User: The target is a bacterial host attachment protein, or possibly one domain of it.

Target sequence: MIWVVNSNSIVCRIHEFYKKGAKLTLVKELQHPENKLKSGDLTADRPGHYQSSHAARGSYSQPSDPKEIKIDNFYREIAKDLDQERCKQSYDELIIIAPPHLNGLLFQHLDKHVKDLVINNIKKDLVHLPDHELIQFLATHAQFHTEI

Starting minibinder: QPLSEAEFFARFQRLLERYRREGDRRALRQARRLFNRFFDQNPEASDAFLIRVIRALSEAEEERAELEAEEEEGQ

Predicted starting complex, target first:
């Protein structure tokens, strides 16, 4: 069974891909829940003049970008899910589709046994492709067609 | 030597136009092979350009599939 991980900074969609019949079936979708803005205080919509809703302390120069930390956590969660599903034998091979930076984050967190199952690593943001275009791309590029 | 984006796209479009004008399915297969070669040789091509090519190829493949379905029904 081939799983296709199609992901960006907001969402991860995992499909089963059937090379015969060129078909995708959605298995799961992981949303980035921490991408939401907090709006629990009275000061929403003060760009450039006000620090975060946790006030005077939250805007001061964290060494890491808080959005990047949350994205890294999201990708760590994806990697953990892929390893758990590998242990359950839910897939035999992986195709990874994610933008270059996020692709790198994913591979930092992947177990080596999961990495060994990656048959194609596509460093693009293709999350917005409708399924029929994604199917055609996979059938054409992922070398599942037999035409010469 | 790898094709530039411009050289690739010009050849790709000519193959799709030949397919549409003449019904030559060999041209569509050649466009598919050219796309695979270009994508493999140009990992740094922009996402926007790649999506444009994917969409154009998808449209041509859907046209082919529709024609084949019509031929089956025309019995």

Where does the binder sit?

Model: It covers a site near the target's C-terminus: a loop carrying K124, D125, L126 and L129, and a helical stretch from H132 to H141. The binder uses helices 2 and 3 and the loop between them. It has 75 residues, so any higher number belongs to the target. All structures and binding effects here come from computation, not experiment.

User: What happens with D to Y at position 47 and L to T at position 57?

Model: The pair is predicted to impair binding severely, and no reliable pose emerges. In helix 3, D47 forms a salt bridge with target K124 and a hydrogen bond to the D125 backbone, while L57 only grazes Q136. Replacing the small acid with a bulky ring may be the larger problem. The starting sequence remains the working design.

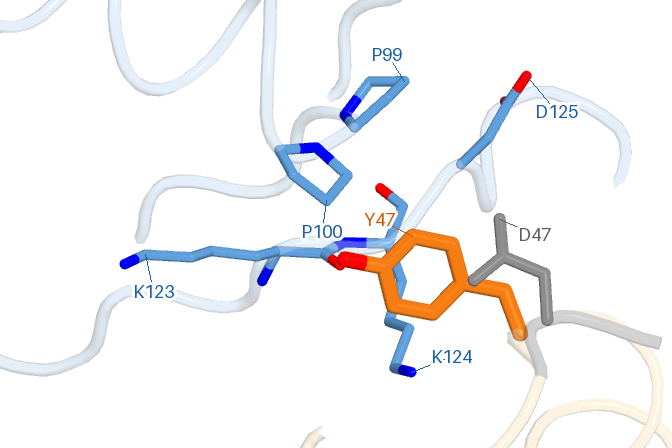
D to Y at position 47, laid onto the earlier pose near target K123, K124 and D125, with the old side chain gray, the new one orange and target residues blue. Each close-up shows one of several predicted models, with close polar atoms joined by dashes; the description keeps to bonds found in a majority of the models.

User: And R to Q at position 32?

Model: This mutation is predicted to improve binding, and it enters the working design. Both side chains rest against target T140 from helix 2, so the contacts leave the gain unexplained. A shorter, neutral residue may simply suit the spot.

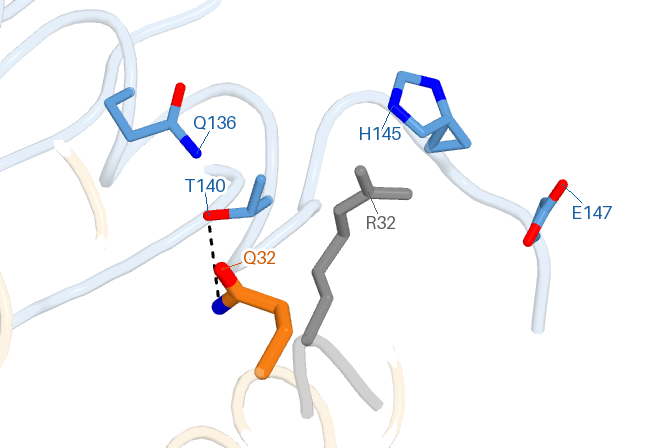
R to Q at position 32, near target Q136 and T140.

User: What about D to Q at position 40 with I to V at position 54?

Model: They are predicted to be harmful and are not kept. In helix 2, Q40 meets target A142, whereas D40 brushes H141. I54 lies against L129, E133 and F137, but the smaller valine loses L129, which may leave this largely hydrophobic patch underfilled.

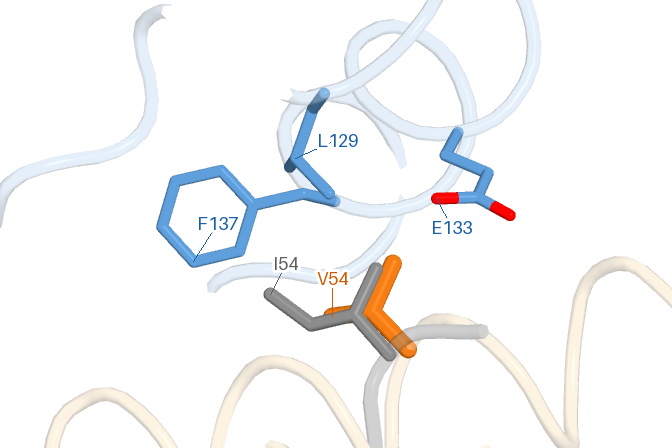
I to V at position 54, beside target L129, E133 and F137.

User: N to H at position 36 and A to V at position 45?

Model: This design is predicted to impair binding, so it is set aside. In helix 2, H36 gives up the asparagine's hydrogen bond to the target T140 backbone and leans on F144 instead, possibly a poor exchange. In the loop, V45 keeps the alanine's backbone hydrogen bond to K124.

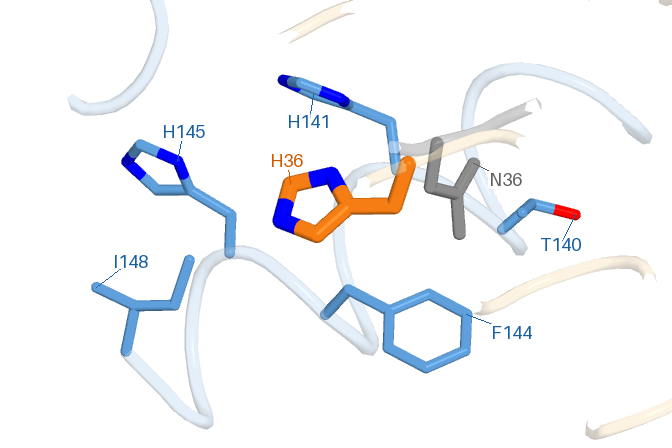
N to H at position 36, near target T140, H141 and F144.

User: Suppose N to H at position 36 comes with D to Q at position 40.

Model: That combination is predicted to be harmless but no help, and the working design stands. H36 now hydrogen-bonds to target H141 and touches F144, perhaps offsetting the lost bond to T140. Q40 only skims I148.

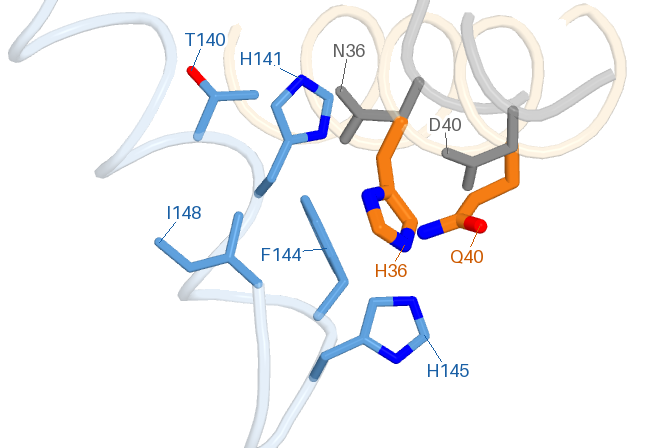
N to H at position 36 and D to Q at position 40, near target H141, F144 and I148.

User: How about F to M at position 39 and D to Q at position 40?

Model: Together they are predicted to impair binding and are dropped. From helix 2, F39 spans target I122, K124, F137 and H141. Methionine retains only F137 and H141, and Q40 hardly reaches E147, so little seems to replace the ring's coverage in this design.

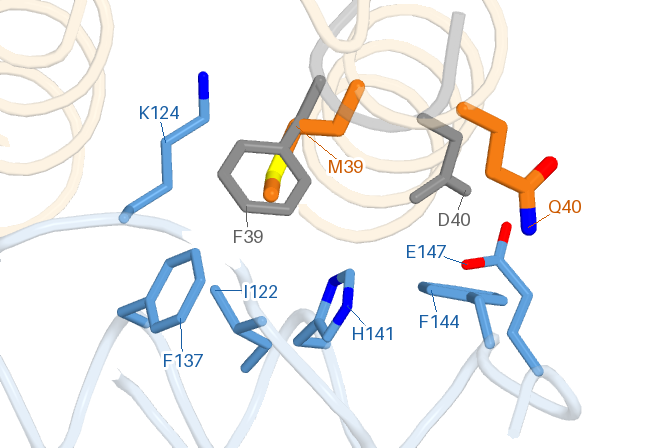
F to M at position 39 and D to Q at position 40, near target K124, F137, H141 and E147.

User: D to Q at position 40 with E to V at position 61?

Model: These are predicted to be helpful, and both join the working design. Q40 has no lasting contact, while V61 in helix 3 sits against target Q136 as the glutamate does. Binder L50 gains L126 and L57 gains Q136, although F39 loses contacts. Shedding acidic charge may help, but neither mutation can take the credit alone.

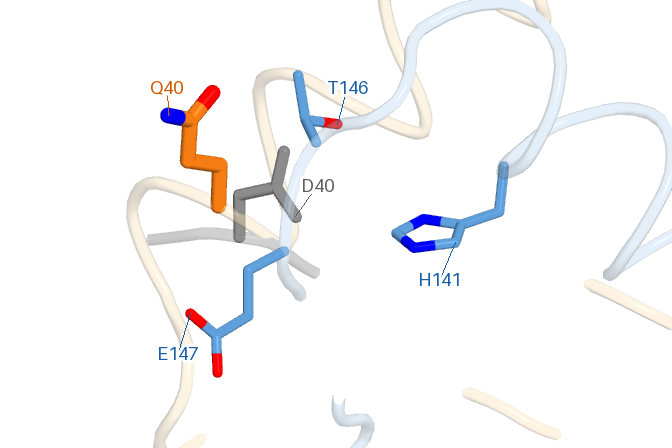
D to Q at position 40, near target H141, T146 and E147.

User: Q to Y at position 40 and I to S at position 54?

Model: They are predicted to be very harmful, leaving no dependable pose, and are discarded. Q40 has no stable contact to lose, but I54 covers target L129 and F137. A small polar serine probably serves that greasy surface badly, though the tyrosine could also contribute.

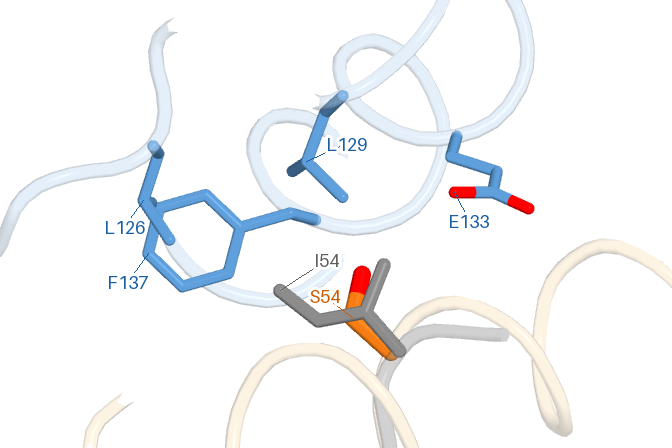
I to S at position 54, laid onto the earlier pose beside target L126, L129 and F137.

User: What of R to T at position 55 and S to Y at position 58?

Model: This pair is predicted to impair binding sharply, with no trustworthy placement, so neither stays. In helix 3, R55 forms a salt bridge with target E133, which threonine cannot supply. S58 sits against E133 and Q136, where tyrosine may be too large.

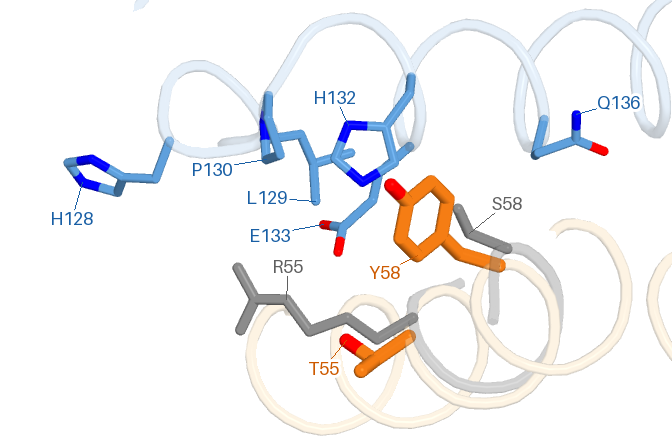
R to T at position 55 and S to Y at position 58, laid onto the earlier pose near target E133 and Q136.

User: D to E at position 47 and L to M at position 57?

Model: The design is predicted to impair binding and is not adopted. E47 preserves the contacts with target K124 and D125, and M57 adds T140 to the leucine's Q136. However, binder L50 loses L126 and V61 loses Q136, so the longer side chains may unsettle their neighbors.

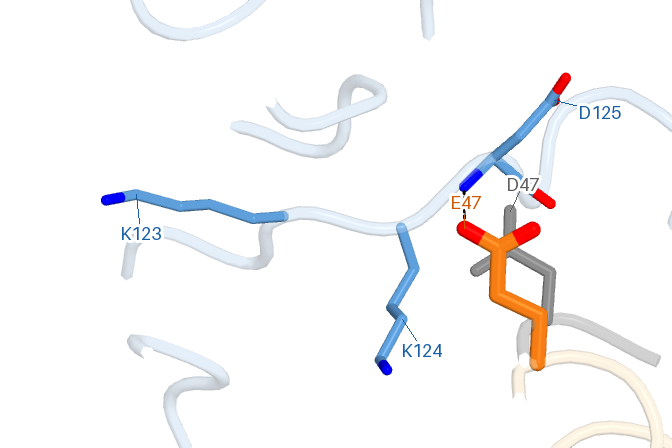
D to E at position 47, beside target K124 and D125.

User: And D to H at position 47 alone?

Model: It is predicted to be highly harmful, so the aspartate stays. Histidine still bonds to the target D125 backbone but no longer touches K124. The backbone hydrogen bonds from binder P43 and A45 to K124 vanish too, suggesting that the small acid helps hold the two loops together.

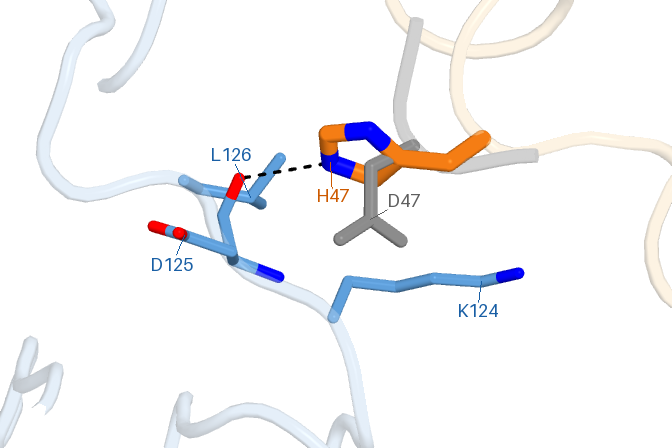
D to H at position 47, beside target K124, D125 and L126.

User: What does E to K at position 62 do?

Model: The mutation is predicted to be harmless, with no gain to carry forward. E62, in helix 3, only grazes target H132 in the working design, and lysine finds no steady partner. Charge seems to matter little at this edge.

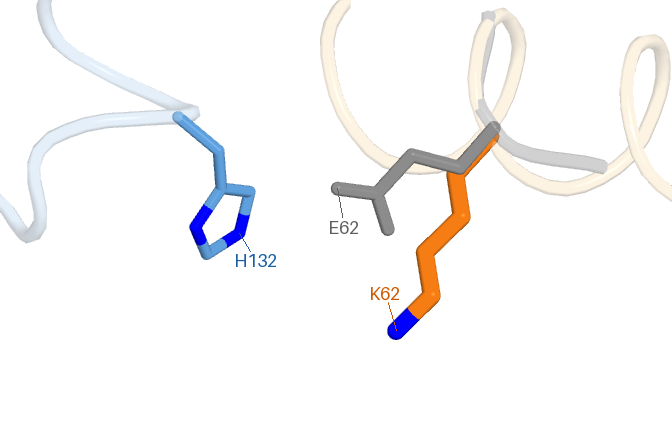
E to K at position 62, near target H132.

User: N to F at position 36 and E to M at position 62?

Model: They are predicted to leave binding about the same and are not retained. F36 lies against target H141, F144 and H145 but forfeits the hydrogen bond to T140, while M62 settles on H132. The added packing may merely balance the lost bond.

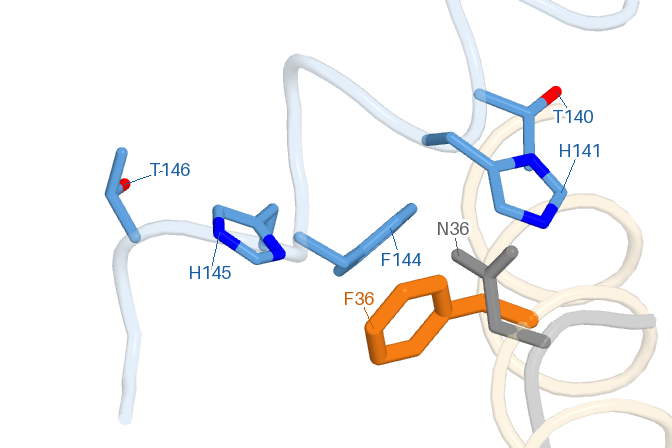
N to F at position 36, near target H141, F144 and H145.

User: L to M at position 50 with R to V at position 55?

Model: This design is predicted to impair binding greatly and is dropped, with no credible pose to inspect. L50 in helix 3 nestles against target K124 and L126, a fit that flexible methionine may not match. Valine also removes the salt bridge to E133, a loss shared with the earlier threonine design.

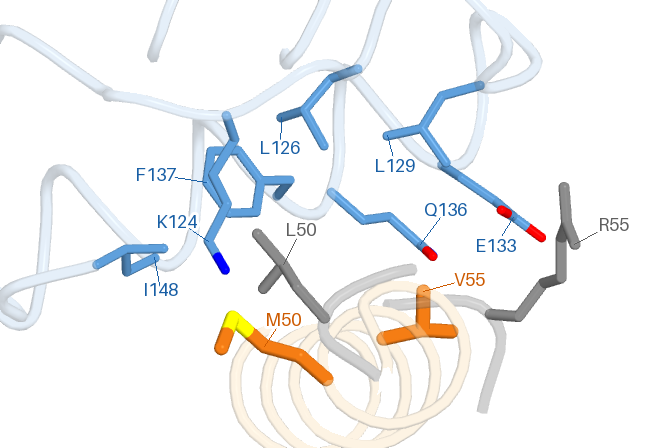
L to M at position 50 and R to V at position 55, laid onto the earlier pose near target K124, L126 and E133.

User: What about N to H at position 36 and A to V at position 45 on the current working design?

Model: Now they are predicted to improve binding, and both are carried forward. H36 trades the T140 bond for one to target H141 and lies against H141 and F144, while V45 keeps its backbone bond to K124. Binder Q32 also gains a hydrogen bond to Q143. The earlier design with this pair lacks Q40 and V61, so the surrounding sequence appears to matter.

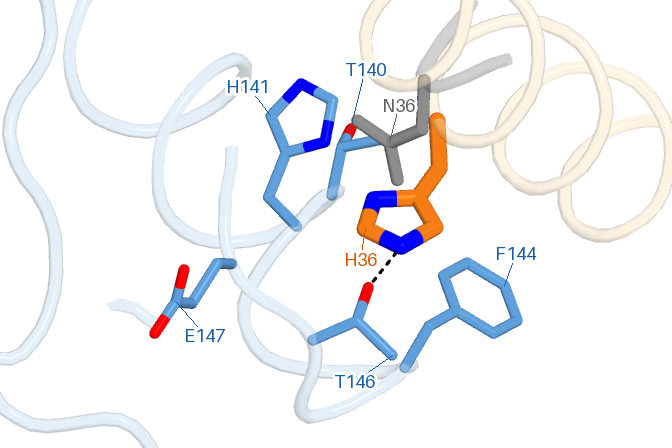
N to H at position 36, near target T140, H141 and F144.

User: Q to E at position 32 and L to V at position 57?

Model: These are predicted to be strongly harmful and are left out. E32 still touches target T140 but loses the hydrogen bond to Q143, and binder R33 loses F144. V57 stays against Q136. Exchanging a neutral amide for an acid may be costly, though the shorter valine could share the blame.

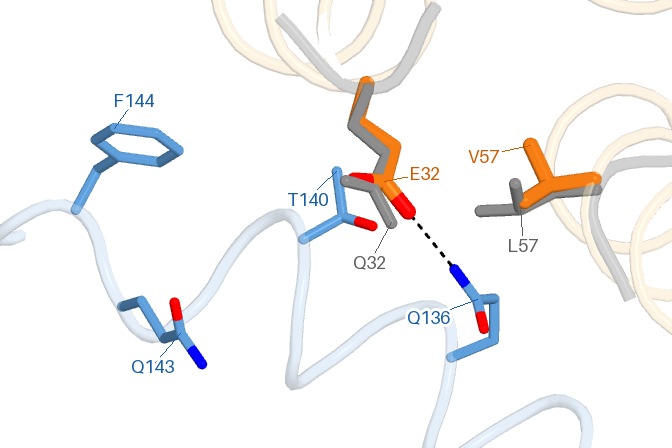
Q to E at position 32 and L to V at position 57, near target Q136, T140 and Q143.

User: F to M at position 39 and S to A at position 58?

Model: The pair is predicted to improve binding and enters the working design. M39 leaves target K124 and F137, keeps H141 and reaches I148, while binder H36 gains a hydrogen bond to the T146 backbone. A58 retains the serine's contacts with E133 and Q136, and alanine favors helices. Since the earlier M39 design fares worse, any benefit from methionine probably depends on its surroundings.

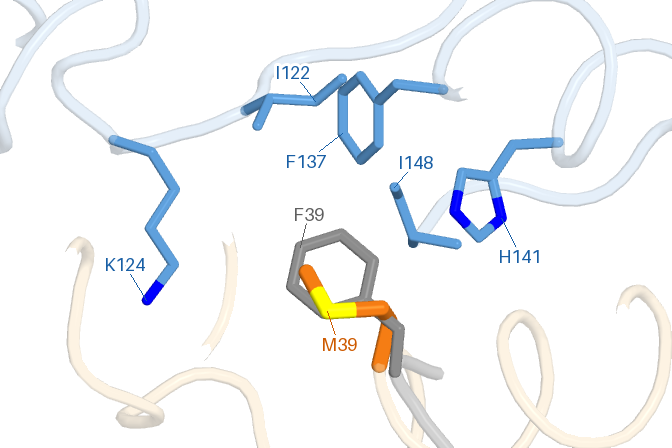
F to M at position 39, near target F137, H141 and I148.

User: Which design is best overall?

Model: This latest one, which has a confidently modelled interface and is predicted to bind far better than the start. It carries Q32, H36, M39, Q40, V45, A58 and V61.

Its sequence: QPLSEAEFFARFQRLLERYRREGDRRALRQAQRLFHRFMQQNPEVSDAFLIRVIRALAEAVEERAELEAEEEEGQ

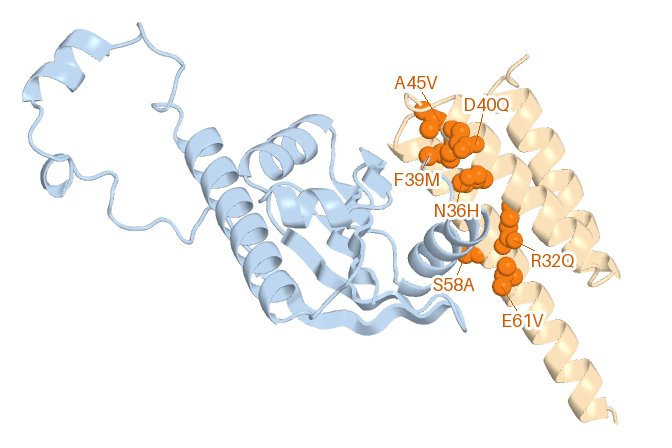
The whole final complex, with the target pale blue, the binder pale orange and side chains that differ from the start as orange spheres.

User: So what does this target want from a binder?

Model: The predictions favor aspartate at binder position 47, beside target K124 and D125, with backbone hydrogen bonds to K124 from positions 43 and 45. Hydrophobic F35, L50, I51 and I54 cover the patch formed by target L126, L129 and F137. Binder R55 pairs with E133, while L57, a small residue at 58 and V61 line Q136.

On helix 2, they favor neutral Q32 by target T140 and Q143, and H36 bonding to H141 and T146. Binder M39 and Q40 reach I148, though positions 36, 39 and 40 seem to depend on context. Position 62 appears tolerant.

The predictions argue against rings at 47, smaller or polar residues at 54, losing the arginine at 55, bulk at 58 and an acid at 32. Of these, only histidine at 47 is assessed alone, so the rest are inferences from paired mutations.